The target was the protein with UniProt accession B0R6T4, whose sequence resembles ribonuclease HII. The site considered here spanned several loops and neighbouring helices, mixing acidic, basic and hydrophobic side chains.

Target sequence: MARFGVDEAGKGPVLGSMFAAAVAGDPAAVPDGVADSKRLSADRRAELDDRVRASMRVGVAEVPVDRIDDPETDMNTLTVAAQADALGRVVADGMAGYVDAGDVNEQRFGRRVANRVAADVAVTAEHGADDEYDLVAAASIVAKVARDAHVDALAAAFDADIGSGYPSDSTTREFLAAYVREHGELPECARASWQTSRDALGAAEQSALDEF

Starting antibody Fv: VH: EVQLVESGGGLVKPGGSLRLSCAASGFTFSDAWMSWVRQAPGKGLEWVGRIKSKYDGETTDYAAPVQGRFTISRDDSKNTLYLQMNSLKTEDTAVYYCTTEYYDDSGYFDYWGQGTLVTVSS VL: DVQMTQSPSSLSASVGDRVTITCRASQGISSALSWYQQRPGKAPNLLIYDASSLESGVPSRFSGSGSGTDFTLTISTLQPEDFATYYCQQANSFPLTFGQGTKVEIK

This is the structural model for those sequences.
């Protein structure tokens, strides 16, 4: 019986979009090796993504920076919307599956996702679902590959090494600092509402004052 | 299963300081908006303050009676919420609960710890 | 600040009674209201959010209604475990504020 799994990638980065992915089909058709998605190399993720797309239905939804920075929204609501969008592309009435819970209360998260999907689906949300269910692990891989491609496109557009886009990545912080120093503003790909972005702006302002 | 466990309460003199901790488990702590709510003995509930997730800027909001004296912080690596209380007054005597918000900017508190008693007395 | 006033402050009732508690906000709060139950010596627990939505696991004998400034919590058939103090709370603006509480006691 066809089932589904949903996950997202890119909730924490300071650069670029968040992505949600849904994978639907027979759980027995999920490629071997998806279960350890967090420890896969980028090349291995890309190989598994190709196989998942070849054997299963896949939906992807992107949440761009301008939506993430909108003060009328928040990341938990955006995560619900993105998961529901991705899921809606691949499901039909009567399907059931698992989603990775993006909020404290699993049941409420699952209801919020289900309520935004037009099809009549049974959604079970669990924390760490990508560690427990192969369809959710497959969705995690698809979302991460979409995020990786997005970061590569940003790097090409800025003709720069931007790192992973995560605040903990020194390359990402160095890119932000250099860009703000040169242009006096954040790059379009930076999430302005993130503390890392505010720190980069503040540091550039302080350095300018210190020079005079 | 979601669990919130407060600790650090005790007896302190007016003008003193105390730090409360709330250990969280059973959910992704870094996603959560967290609050402190207090209840003076025999009295009602009073919201103390809130800290947002890192994804929403990790900013804080405080009720007027504690503004400037209390500081809410979090350590996502330890799944722990903190309340630093300075310049304590007798009216700060209460059971202090840590709580989670229902979803996003809801302002509804779905999970509560058992509470820890702070007594401010000479 | 939005002030929340509950009525009554206490009431006595018997098992099986219909109990109604009201909550009035000092200014419009749309539907941004929650209800909590606190049993003696225990932490509060959420009953109702968004004025009328039952929290998961809450018995259907509890219901909430209202919008704007006037809200009601109803217990259709009071049970022994329902003897507790009930609080309303608004989430429309900061600071977040609670009503003073309504104690429901056994008659």

Residues are numbered sequentially along each chain, not by an antibody scheme. All structures and outcomes below were predicted by computer, and none was measured in the laboratory. The starting Fv, which had no reliable pose on the target, was the first incumbent, the design from which candidates were made until one outranked it.

## Candidate 1: three heavy-chain loops

Heavy-chain D31→I, G57→W and Y102→Q together ranked as poorly as the incumbent. They made CDR-H1 and CDR-H2 more hydrophobic and removed a ring from CDR-H3. Neither design had a trustworthy pose, so contacts offered no explanation, and the replacements were dropped.

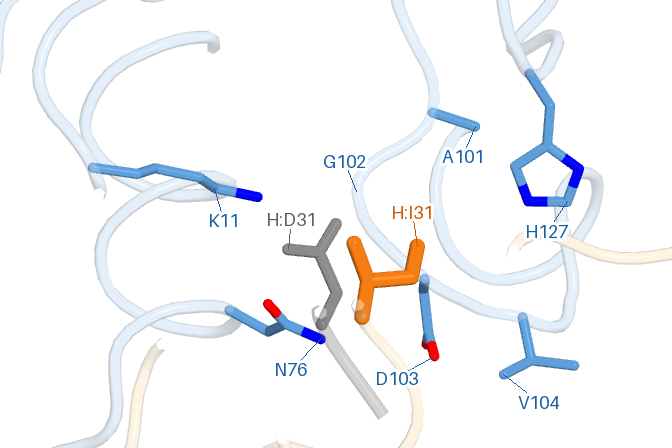
Heavy-chain D31→I, with the old side chain gray, the new one orange, and target residues including K11, N76 and D103 blue. Here and below, any dashes link polar atoms that lie close in one sampled model; the discussion ignores those that don't recur across predictions.

## Candidate 2: CDR-H3 and CDR-L1

Pairing heavy-chain Y103→R with light-chain S34→A left the ranking just as low. With a positive charge added to CDR-H3 and a hydroxyl removed from CDR-L1, the Fv still could not be placed reliably. The starting design remained the incumbent.

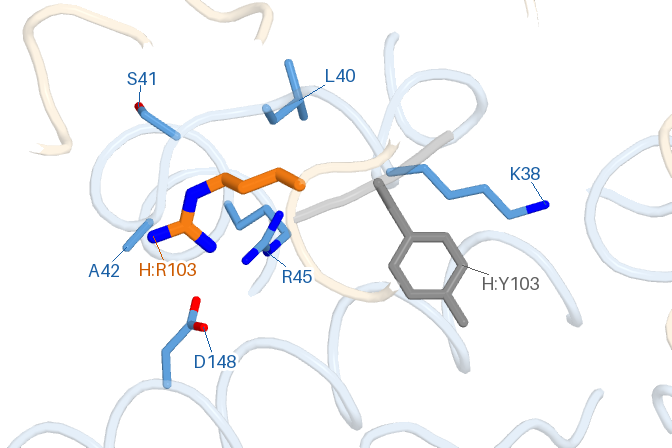
Heavy-chain Y103→R near target K38, R45 and D148, with the old binder laid onto the new pose.

## Candidate 3: heavy-chain 105 and 108

With heavy-chain D105→E and Y108→P, predicted binding was far stronger. A credible pose emerged, although E105 made no consistent contact and P108 only grazed target R108. Proline restricts the backbone, so the benefit may have come from shaping CDR-H3, but this candidate did not separate the replacements. Both were carried forward.

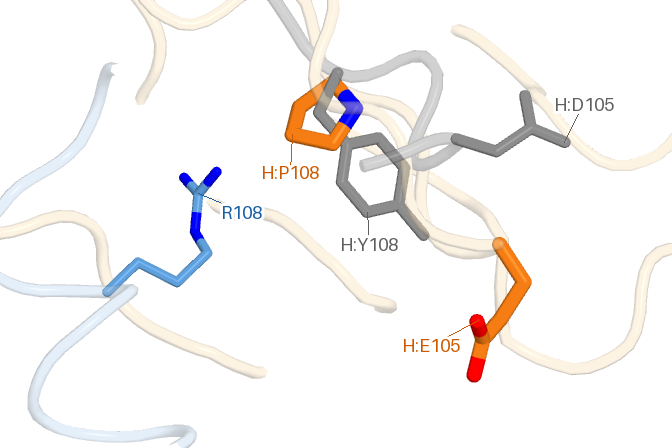
Heavy-chain D105→E and Y108→P near target R108, with the old binder laid onto the new pose.

## Candidate 4: two aromatic positions

The combination of heavy-chain F27→T and Y55→F ranked lower. In CDR-H1, T27 still lay against target V104 and added a hydrogen bond to its backbone. In CDR-H2, F55 kept the tyrosine's packing against target K11, G12, M75 and W194.

The losses appeared elsewhere: heavy-chain T100 left target V104, and heavy-chain Y102 lost its packing and hydrogen bond with target D103. These perhaps outweighed a new hydrogen bond from Y102 to target R108 and packing between light-chain Y49 and target R111. The incumbent stayed.

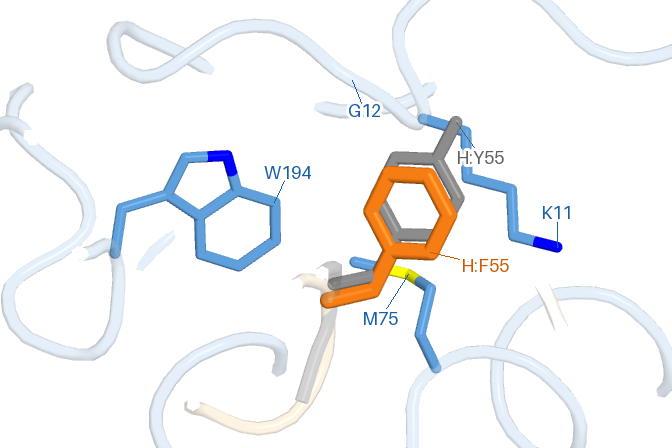
Heavy-chain Y55→F among target K11, G12, M75 and W194.

## Candidate 5: heavy-chain 108 alone

Reverting heavy-chain P108→Y was predicted to be very harmful. The reliable pose vanished, showing that heavy-chain E105 alone was insufficient. Because proline made only glancing contact with target R108, its value in this background probably lay in loop shape. It was retained.

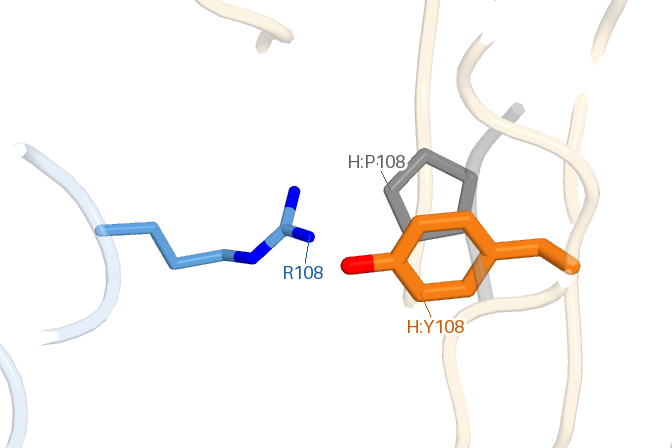
Heavy-chain P108→Y beside target R108.

## Candidate 6: heavy-chain 106 and 107

Heavy-chain S106→G with G107→Y ranked higher and became the incumbent. Neither position touched the target consistently, before or after. However, neighbouring heavy-chain E105 gained a salt bridge to target R112, while heavy-chain Y111 lost its packing against target N105. Shifting the flexible glycine may have let CDR-H3 aim its acidic side chain at the basic helix.

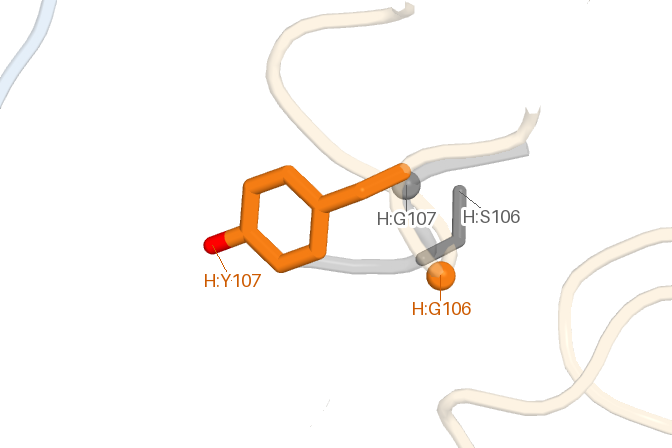
Heavy-chain S106→G and G107→Y, with no target residue close enough to draw.

## Candidate 7: heavy-chain 28

Heavy-chain T28→R was predicted to be harmless, with no clear gain. The CDR-H1 threonine had brushed target H127, whereas arginine formed a salt bridge with target E8 but also approached the positive target K11. Attraction and repulsion plausibly cancelled, and the replacement was not kept.

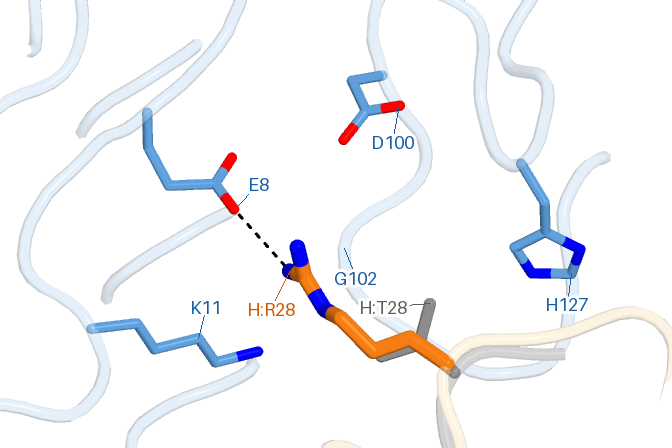
Heavy-chain T28→R near target E8, K11 and H127.

## Candidate 8: heavy-chain 102 and 103

Predicted binding was weaker after heavy-chain Y102→W and Y103→R. Tryptophan still packed against target R108 but lost the tyrosine's hydrogen bond and packing with target D103. Arginine formed a salt bridge to D103 and stayed against target D74 and N76, yet gave up the contacts with target T77 and R112.

Salt bridges from heavy-chain E105 to target R112 and heavy-chain D110 to target R108 also disappeared. A looser hold on this helix may explain the decline, despite new hydrogen bonds elsewhere. Both tyrosines were retained.

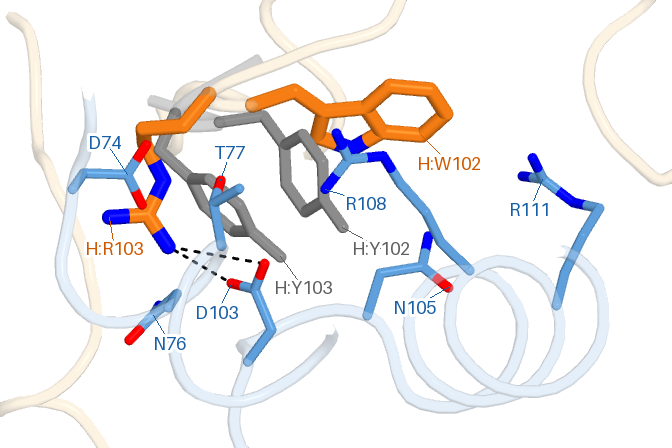
Heavy-chain Y102→W and Y103→R near target D74, N76, D103 and R108.

## Candidate 9: three reversions

Heavy-chain E105→D, G106→S and P108→Y together ranked far lower. The shorter aspartate made no salt bridge to target R112, position 106 remained out of steady contact, and position 108 still only skimmed target R108. Heavy-chain Y103 also lost packing against target N76 and T77, and heavy-chain D31 lost its backbone hydrogen bond to N76. Such scattered losses suggested a change in how the loops sat. The incumbent stood.

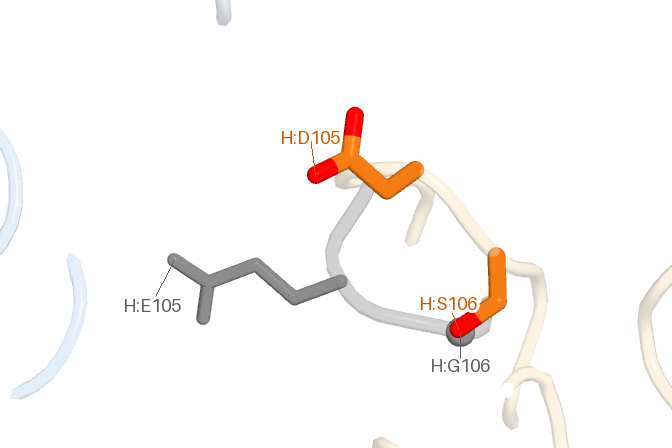
Heavy-chain E105→D and G106→S, with the old binder laid onto the new pose and no target residue close enough to draw.

## Candidate 10: heavy-chain 102 and 108

Combining heavy-chain Y102→W with P108→Y made predicted binding far weaker. The Fv adopted a different pose. Position 102 left target D103 and R108 for target K38 and R39, and heavy-chain Y108 lightly touched K38. The altered loop apparently no longer supported the earlier placement, and the candidate was discarded.

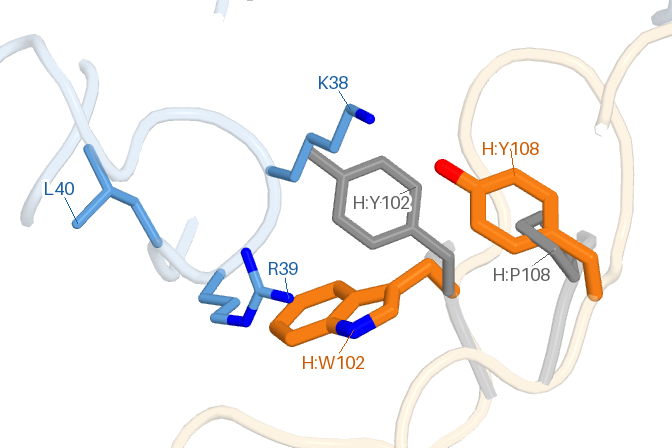
Heavy-chain Y102→W and P108→Y near target K38, R39 and L40, with the old binder laid onto the new pose.

## Candidate 11: heavy-chain 103 and 108

Heavy-chain Y103→R with P108→Y was predicted to be slightly helpful, and both entered the incumbent. Y103 had hydrogen-bonded to target D103 and R112. Arginine instead engaged an acidic loop, forming a salt bridge with target D74 and hydrogen bonds to the backbone of target E72 and T73. Heavy-chain Y108 made no lasting contact.

Heavy-chain D56, D110 and Y111 gained contacts with target M75, R108 and N105, respectively. In exchange, heavy-chain Y102 left target D103, and heavy-chain E105 lost its salt bridge. Each replacement had appeared in lower-ranked candidates, so their effects seemed to depend on the surrounding loop.

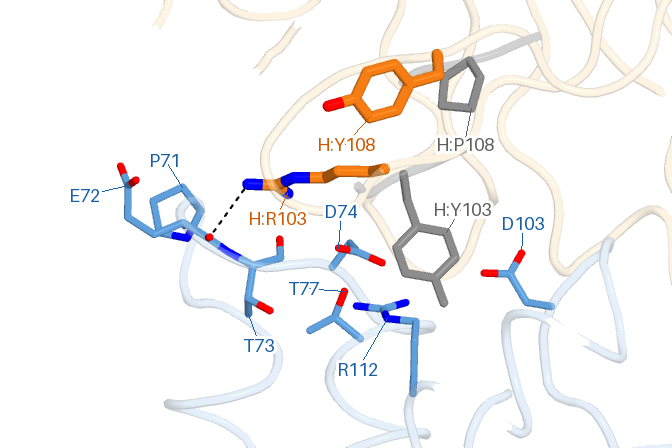
Heavy-chain Y103→R and P108→Y with target E72, T73, D74, D103 and R112.

## Candidate 12: both chains

The ranking hardly moved with heavy-chain T28→R and Y102→W plus light-chain S34→A. Arginine traded a light touch on target H127 for a salt bridge to target D100 and a hydrogen bond to the backbone of target A101, but again lay near target K11. Tryptophan preserved packing against target R108, and this time position 102 had no bond to target D103 to lose. Light-chain position 34 made no steady contact in either form. Some CDR-H3 packing was lost elsewhere, and nothing was carried forward.

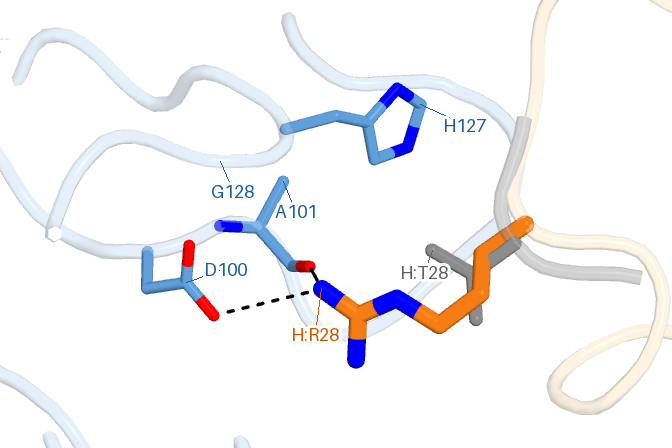
Heavy-chain T28→R near target D100, A101, H127 and G128.

## Candidate 13: light-chain 55

Light-chain E55→H ranked slightly lower. This CDR-L2 glutamate had made a salt bridge with target R108 and a hydrogen bond to target N105, whereas histidine, shorter and usually neutral, scarcely reached either. Light-chain S56 picked up a hydrogen bond to N105, but heavy-chain D104 lost its salt bridge to target R112. Poorer charge pairing was a likely cause, and glutamate stayed.

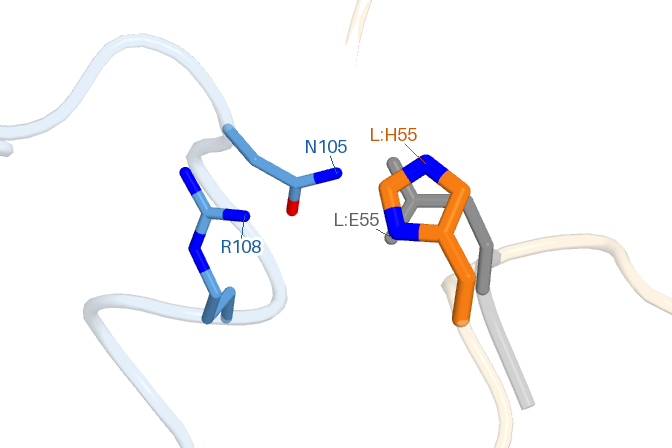
Light-chain E55→H beside target N105 and R108.

## Candidate 14: CDR-H1

Heavy-chain G26→T and D31→S left predicted binding about the same. Position 26 lost its faint contact with target H127. Serine gave up the salt bridge to target K11 but kept the backbone hydrogen bond to target N76. New packing by heavy-chain F27 and T28 against H127 may have offset this and other losses, including F27 leaving target V104. The incumbent was unchanged.

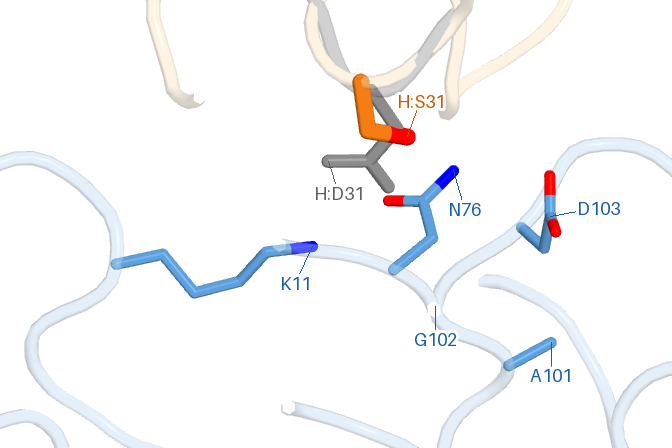
Heavy-chain D31→S near target K11, N76 and D103.

## The final design

Candidate 11 was the best overall, ranking far above the start with a confidently predicted interface. It carried heavy-chain Y103→R, D105→E, S106→G and G107→Y, with position 108 back at tyrosine.

Final sequences: VH: EVQLVESGGGLVKPGGSLRLSCAASGFTFSDAWMSWVRQAPGKGLEWVGRIKSKYDGETTDYAAPVQGRFTISRDDSKNTLYLQMNSLKTEDTAVYYCTTEYRDEGYYFDYWGQGTLVTVSS VL: DVQMTQSPSSLSASVGDRVTITCRASQGISSALSWYQQRPGKAPNLLIYDASSLESGVPSRFSGSGSGTDFTLTISTLQPEDFATYYCQQANSFPLTFGQGTKVEIK

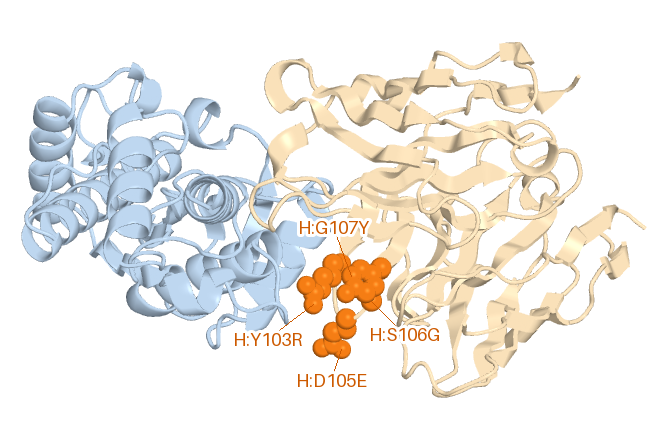
The final complex, with the target pale blue, the binder pale orange, and side chains that differ from the start as orange spheres.

The predictions favored matching local charge. Acidic heavy-chain D104 faced target R112, while heavy-chain D110 and light-chain E55 faced target R108. Basic heavy-chain R103 suited the acidic loop around target D74, though tyrosine served nearly as well alongside heavy-chain P108. Aromatic side chains supplied much of the packing: heavy-chain F27 and Y111 against target V104, heavy-chain W33 against target D74, heavy-chain Y55 against target M75 and W194, and heavy-chain Y102 and light-chain Y49 against target R108.

The predictions discouraged removing acidic partners of the basic helix and gave no reward for arginine near target K11. They also favored treating heavy-chain 103 to 108 as a unit, since residues with little contact could matter greatly. The combination to avoid was tyrosine at both 103 and 108, which ranked poorly in every design that carried it.